Student: The target is the intracellular proteinase inhibitor BsuPI domain-containing protein from the Terrabacteria group.

Target sequence: MSSCQITTAQQEMARGLTFRFDKPEMEVERIAVYPYPDLTRLWVRVQLTSFATPVNIEMTCFDPEGQVVADMLLVEWREPYISLTMHLKKPPQPDAEYTLQVQVERAGKPLAVGEHIFPLTFIDPNQE

Starting minibinder: GYIIIYAPSEEKGKKAAERYRRKYRDRKDRFIPDGGVVIFVRTPDGRRFYLDENNELIELPPPQ

Here is the predicted structure of the unmutated complex.
């Protein structure tokens, strides 16, 4: 996710002029989702780029029809690594394709967005 | 349904919960049951609250 917010103008500046930061200040570097065996809970792990000033983070899970079925808000969060459990608000659709969206903002300004598509499937971590 | 808000203080949690309630009401892509969404707030000291219909945080008893 090293190239978000790069535009044609930014590319031209990088080629011909003194430095211009075209790297985003913040990225959602990794999202991993591990459904629990009951398929009603999701263990969510998110890695953000390190930051000095706290951010607001909204995590939203969409079902296969595009409906929001889980939602969580982390206010003035200080840790770049997130490991939390999200609860689905509707009956699970096993093996169906769900999407987790992570939005990071500060003072109302968007800083980063990440998405992760995953099947709602439990995989036993102790299997081989 | 419900949402859990993690906030650094009760005051900031209440503000975030109120803002979510307004934003949630205007979003058409969200599942909105007839009774609405229960908004919970958690603070780092382990205290838990919900936002009542009058936008007041009501503290829940600690887990036993």
């Amino acid at each position: 996710m090293s190239s978000c917010q790069i535009t044609t103008a930014q590319q031209e500046m990088a080629r011909g002029l003194t430095f211009r930061f075209d790297k985003p200040e913040m990225e959602v570097e990794r999202i991993a989702v591990y459904p629990y065996p009951d398929l009603t809970r999701l263990w969510v792990r998110v890695q953000l780029t390190s930051f000095a000033t706290p951010v607001n983070i909204e995590m939203t899970c969409f079902d296969p029809e595009g409906q929001v079925v889980a939602d969580m808000l982390l206010v003035e969060w200080r840790e770049p690594y997130i490991s939390l459990t999200m609860h689905l608000k509707k009956p699970p659709q096993p093996d169906a394709e769900y999407t987790l969206q992570v939005q990071v903002e500060r003072a109302g300004k968007p800083l980063a967005v990440g998405e992760h598509i995953f099947p709602l499937t439990f995989i036993d971590p102790n299997q081989e | 349904g419900y949402i859990i808000i993690y906030a650094p203080s009760e005051e900031k949690g209440k503000k975030a919960a109120e803002r979510y309630r307004r934003k949630y009401r205007d979003r058409k892509d969200r599942f909105i049951p007839d009774g609405g969404v229960v908004i919970f707030v958690r603070t780092p000291d382990g205290r838990r609250f919900y936002l009542d219909e009058n936008n007041e945080l009501i503290e829940l008893p600690p887990p036993q």

Tutor: Every structure and binding effect we discuss is computed rather than measured.

Student: Which way does binding move for the binder variant Y2H+Y20S+E56N?

Tutor: Predicted binding deteriorates sharply. In the starting binder, Y2 on the first strand hydrogen-bonds to target H87, and Y20 on the helix to target D71, each also resting against its partner. Binder E56 has no lasting contact. Shorter side chains may give up those interactions, but the variant cannot be placed reliably on the target, so its contacts are unknown.

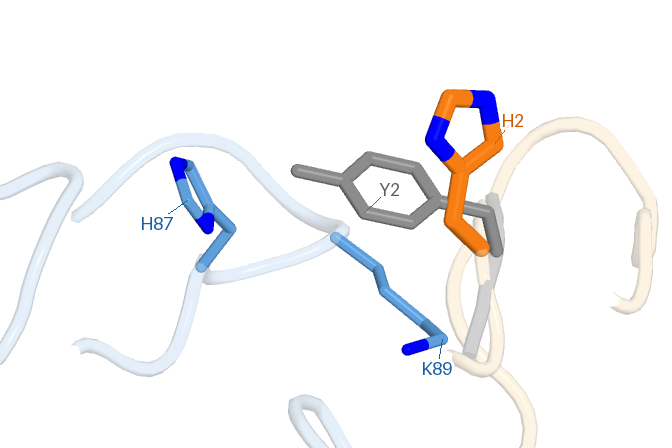
Y2H is overlaid on the earlier pose near target H87 and K89, with the old side chain gray, the new one orange and target residues blue. Dashes in these pictures mark polar contacts in a single prediction; a bond that most other predictions lack is treated as absent in the text.

Student: Suppose I3L+A16W+K23M were present. Would this be a poorer binder?

Tutor: Yes, a far poorer one, by prediction. Binder I3 lies against target D71 and M72, A16 grazes target L73 and V75, and K23 forms a salt bridge with target E58. Methionine cannot keep that charge pairing, and tryptophan may crowd a space suited to alanine, though no dependable pose emerges to confirm it.

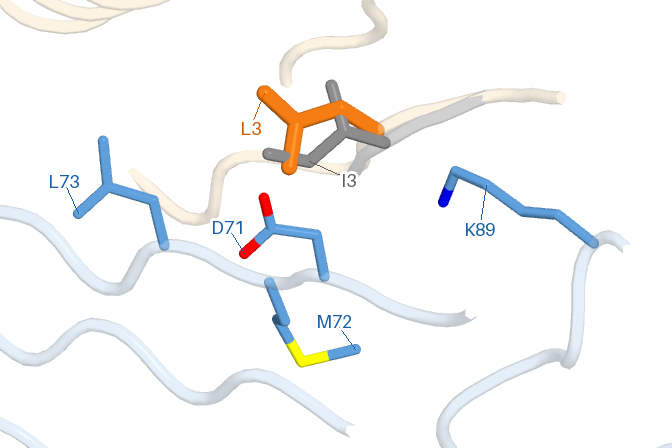
I3L is overlaid on the earlier pose beside target D71, M72 and L73.

Student: Judge A7M+P8E+Y20H: does binding drop?

Tutor: Yes, it is predicted to drop steeply, leaving the placement uncertain. Binder A7 and P8 sit against target V75 where the first strand becomes a loop, and P8 also meets target E76. A glutamate there might be repelled, while histidine may not reach target D71 as binder Y20 does.

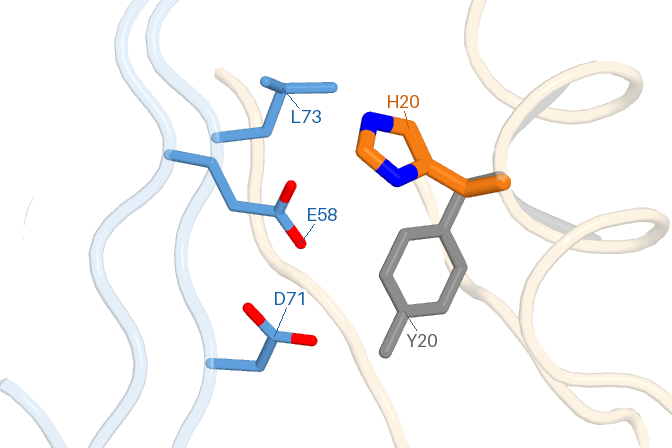
Y20H is overlaid on the earlier pose near target E58, D71 and L73.

Student: What direction does binding take with I3L+I5G+A7M+P8F?

Tutor: Modelled binding deteriorates greatly, with no trustworthy pose. These four binder positions normally cover target D71, M72, L73, V75 and E76. Glycine removes the side chain that meets target L73 and makes a strand more flexible, so it is a plausible cause, though it is not tested alone.

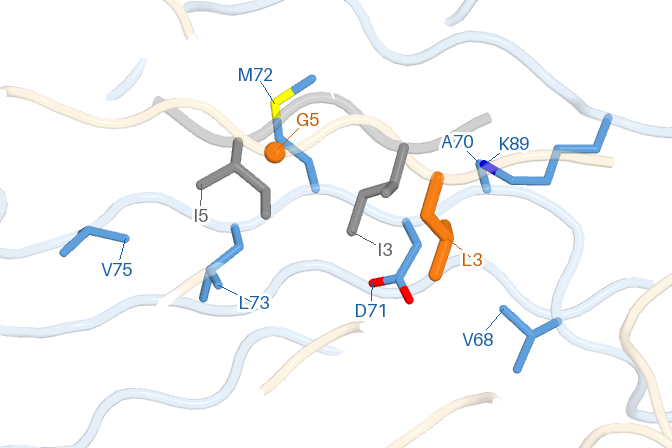
I3L and I5G are overlaid on the earlier pose along target D71, M72, L73 and V75.

Student: Would Y6F+A7G+R30E+F31M make a poorer binder?

Tutor: Yes, a much poorer one is expected, and its position is unresolved. Binder Y6 nestles against target M72, L74, W77 and L84, and phenylalanine keeps its ring but drops its hydroxyl. R30E reverses a charge that pairs with target E58 and D71, which could create repulsion. The other changes alter side chains that meet target V75 and K90.

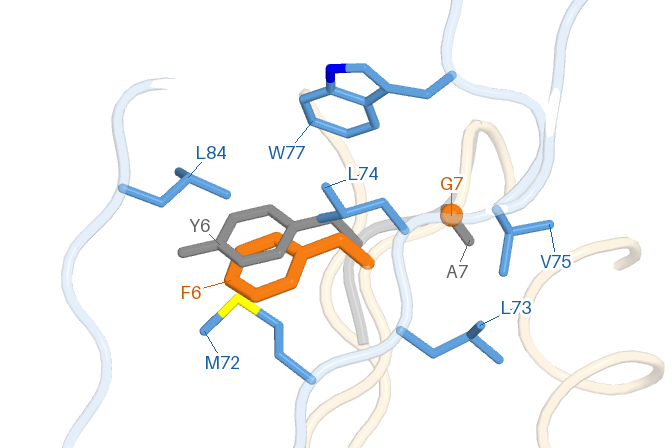
Y6F and A7G are shown with target M72, L74, V75, W77 and L84.

Student: Does binding drop with Y2I+Y6K+A7S+R30K?

Tutor: Yes, computed binding drops heavily, so the start remains the running best. Lysine at binder position 6 would bring a charge to a hydrophobic patch, and isoleucine cannot reproduce the side-chain hydrogen bond from binder Y2 to target H87. Without a reliable pose, both explanations are inferences.

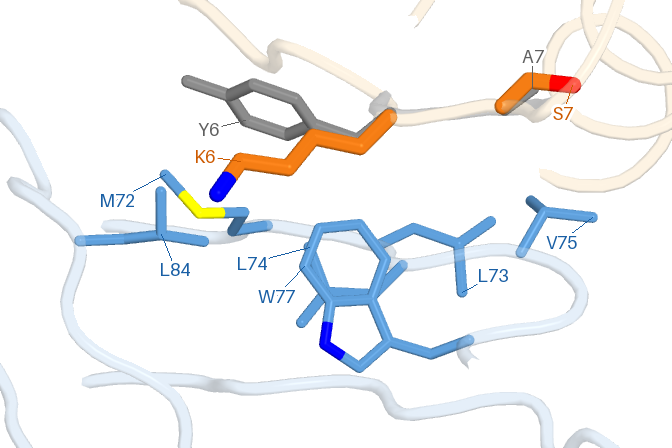
Y6K and A7S are overlaid on the earlier pose by target M72, L74, V75 and W77.

Student: For I4D+Y6L+V38H, which way does binding go?

Tutor: Predicted binding improves greatly, and this becomes the running best. Binder D4 keeps the backbone hydrogen bond to target L73, adds one to target D71 and touches target M72. Binder L6 retains backbone bonds to target L73 and V75 and still meets target M72 and L74, though here it misses W77 and L84. Binder Y2 shifts from target H87 to K89, while position 38 makes no regular contact before or after. Perhaps the smaller leucine lets the two strands pair over a longer stretch, but the credit cannot be divided.

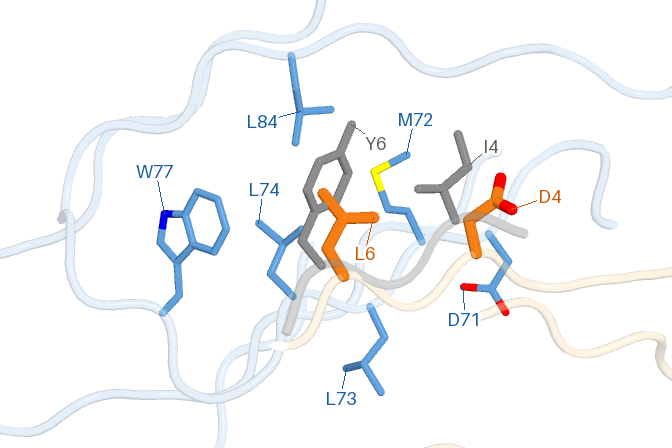
Y6L and I4D are shown against target D71, M72, L73, L74, W77 and L84.

Student: Suppose we add L6F+E10F+E18Y+R30K to that. Is it a poorer binder?

Tutor: Yes, far poorer in the prediction. Binder F6 has the same partners as L6, and helix positions 10, 18 and 30 have no persistent target contact in either design. The contacts do not explain this loss.

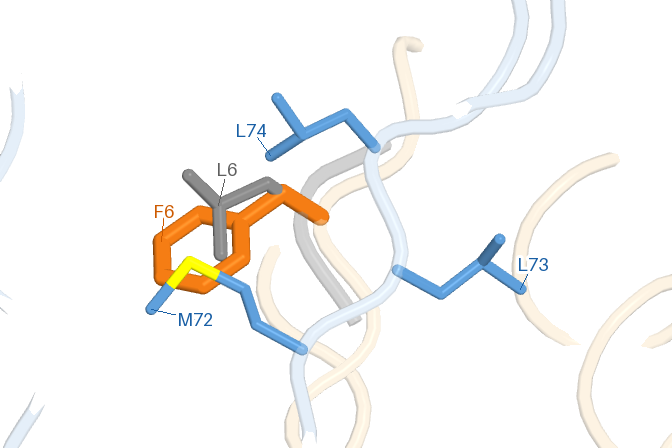
L6F is shown beside target M72, L73 and L74.

Student: Judge Y2H+R19E+R25E: does binding fall?

Tutor: No, predicted binding climbs, and these changes are carried forward. Binder H2 leans on target K89 as Y2 did. R19E loses a glancing contact with target N56 and E105, position 25 stays unengaged, and binder K23 loses its salt bridge to target E58. Nothing in those contacts accounts for the gain. Y2H also appeared in a losing variant, so a combination's outcome need not describe each member.

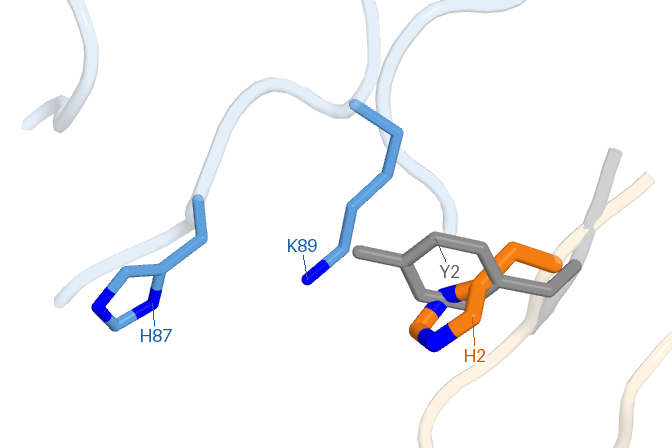
Y2H is shown near target H87 and K89.

Student: How does binding respond to I3M+L6M+A16I?

Tutor: It deteriorates severely in the model, with no convincing placement. Binder I3 rests on target D71, and L6 now reaches target M72, L74 and W77. Methionines are hydrophobic too, but their flexibility may cost a snug fit. Isoleucine may also be too bulky where binder A16 skims target L73 and V75.

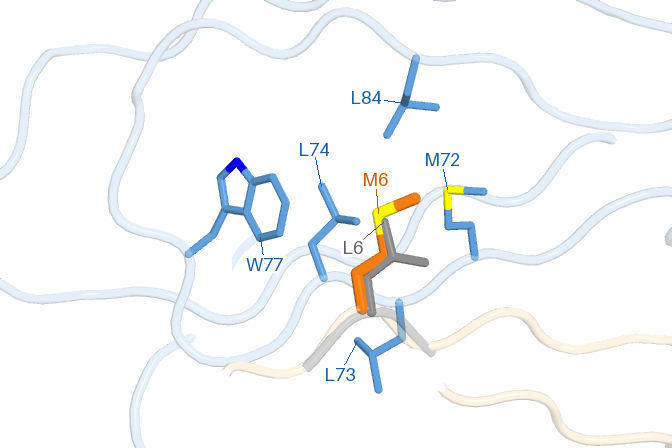
L6M is shown among target M72, L74, W77 and L84.

Student: With I3V+D4I+L6K+A16F present, would the binder be poorer?

Tutor: Yes, it is predicted to be much poorer, and it sits differently. Binder position 3 moves from target D71 to L73. Position 4 trades backbone bonds with target D71 and L73 for L73 and V75, its isoleucine meeting target L74 and W77. Binder K6 keeps only target V75 and W77, and F16 reaches target E76. The strand seems to slide along, perhaps because isoleucine suits the hydrophobic patch better than lysine.

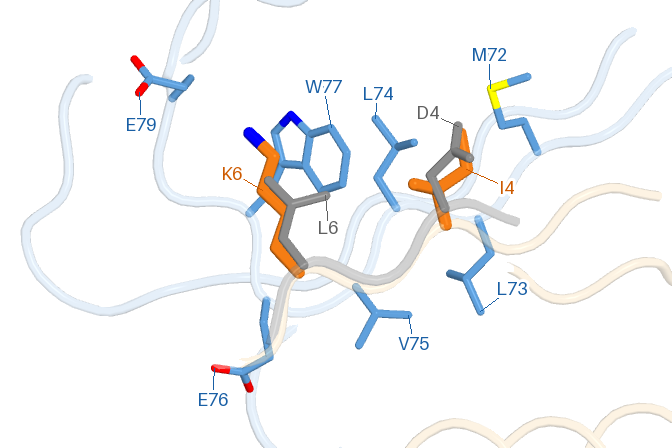
L6K and D4I are shown near target L73, L74, V75 and W77, with the old binder overlaid on the new pose.

Student: Does I5R+L6M+A7S+A16L lower binding?

Tutor: Yes, expected binding plunges, and no pose is credible. Binder I5 and A7 cover target L73 and V75, so arginine and serine would offer charged or polar groups to greasy partners. Methionine at position 6 and extra bulk at 16 may contribute too.

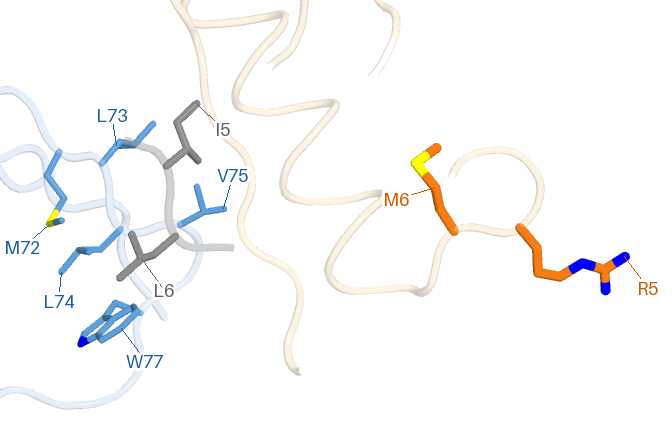
L6M and I5R are overlaid on the earlier pose along target M72, L73, L74, V75 and W77.

Student: What is the direction for H2F+I3M+P8V+Y20F?

Tutor: Predicted binding deteriorates. Binder F2 stays on target K89, and M3 spreads from target D71 onto E58, M72 and L73. Binder D4 gains a salt bridge to target K89, while F31 and I32 pick up target D71 and V69, respectively. However, binder V8 loses proline's contacts with target V75 and E76, and F20 lacks the hydroxyl that bonded to target D71. Those losses may outweigh the additions.

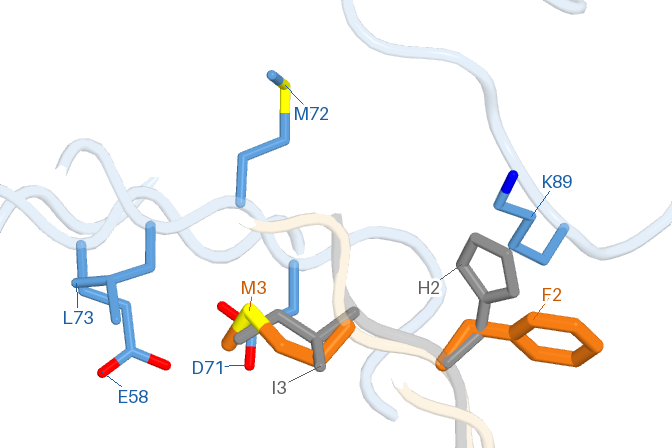
I3M and H2F are shown with target E58, D71, M72, L73 and K89.

Student: Suppose it carried Y20S+D26E+D29A+G36P. Would it bind more poorly?

Tutor: Yes, more poorly according to the model. Binder S20 only brushes target L73 and loses tyrosine's hydrogen bond to target D71. The other positions have no stable contact before or after. The lost bond may matter, but so might altered binder shape, for example from proline in a loop.

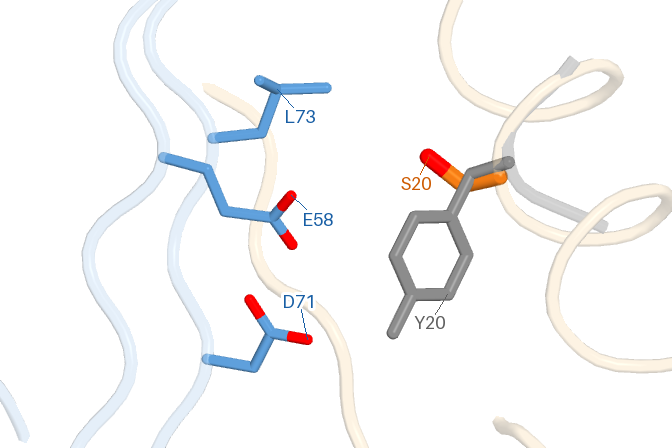
Y20S is shown near target E58, D71 and L73.

Student: Judge E18R+Y20S+I32P+R42Y: does binding drop?

Tutor: No, computed binding climbs, giving a new running best. Y20S again gives up the bond to target D71, so that bond appears dispensable in this setting. Binder P32 settles against target K90, where I32 had no lasting partner, while positions 18 and 42 remain unengaged. Binder D4 gains a salt bridge to target K89, and R30 a hydrogen bond to the backbone of target G66. Proline may stiffen the loop in a helpful shape, though no variant isolates it.

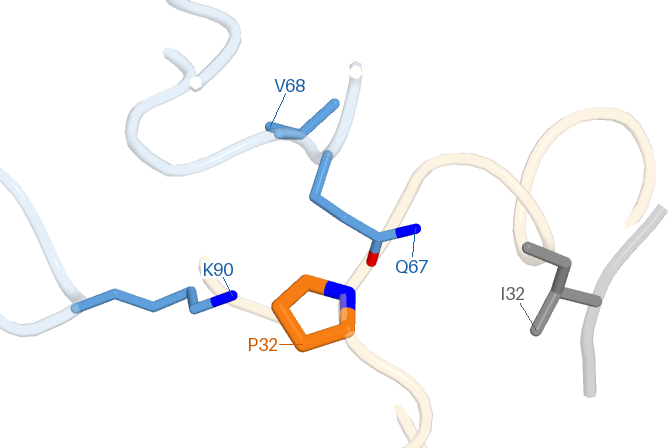
I32P is shown near target Q67, V68 and K90, with the old binder overlaid on the new pose.

Student: Which way does I5F+A7I+P8Y+R30L take binding?

Tutor: Predicted binding deteriorates drastically, and the pose is uncertain. Binder I5, A7 and P8 fit against target L73 and V75, where larger side chains might pry the strands apart. Binder R30 lies on target F62 and bonds to the backbone of target G66 and V68, and leucine's side chain cannot hydrogen-bond.

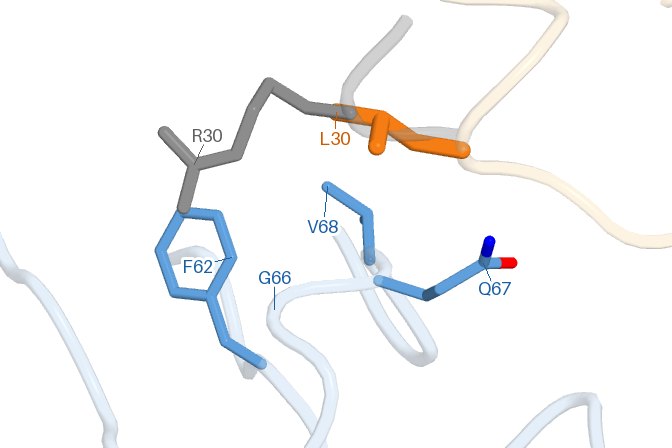
R30L is shown beside target F62, G66, Q67 and V68.

Student: Which design is best overall?

Tutor: The one combining I4D+Y6L+V38H, Y2H+R19E+R25E and E18R+Y20S+I32P+R42Y. It is predicted to bind far better than the start, with a confidently modelled interface.

Its sequence: GHIDILAPSEEKGKKAARESRRKYEDRKDRFPPDGGVHIFVYTPDGRRFYLDENNELIELPPPQ

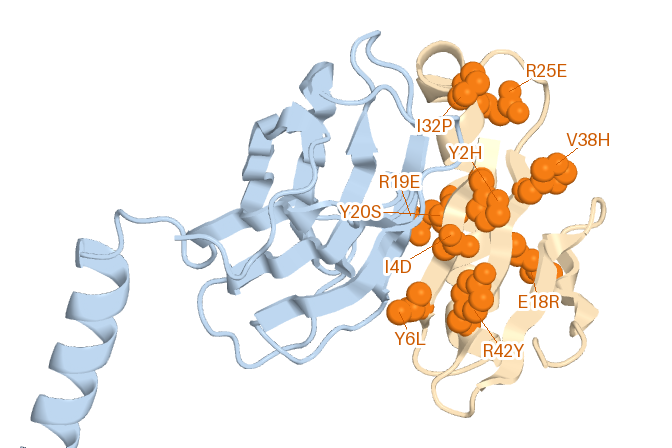
The whole final complex shows the target in pale blue and the binder in pale orange, with side chains that differ from the start as orange spheres.

Student: What does this target want from a binder?

Tutor: The predictions favor a strand that pairs with the backbone of target D71, L73 and V75 through binder positions 4 and 6. Aspartate at 4 also pairs with the charge of target K89, and leucine at 6 covers target M72, L74 and W77. Around them, nonpolar binder I3, I5, A7 and P8 line the target strand, and H2 rests on target K89.

From the helix, the favored design offers positive side chains: binder K12 to target E76, R27 to target E58 and D71, and R30 to target F62 and the neighboring loop backbone. Binder F31 and P32 add nonpolar contact with target V68 and K90, respectively.

The predictions disfavor variants with lysine, methionine or phenylalanine at binder position 6, glycine or arginine at 5, extra bulk at 16, or replacements for I3, A7 or P8. Since every change comes with others, these warnings apply most firmly to the combinations tried.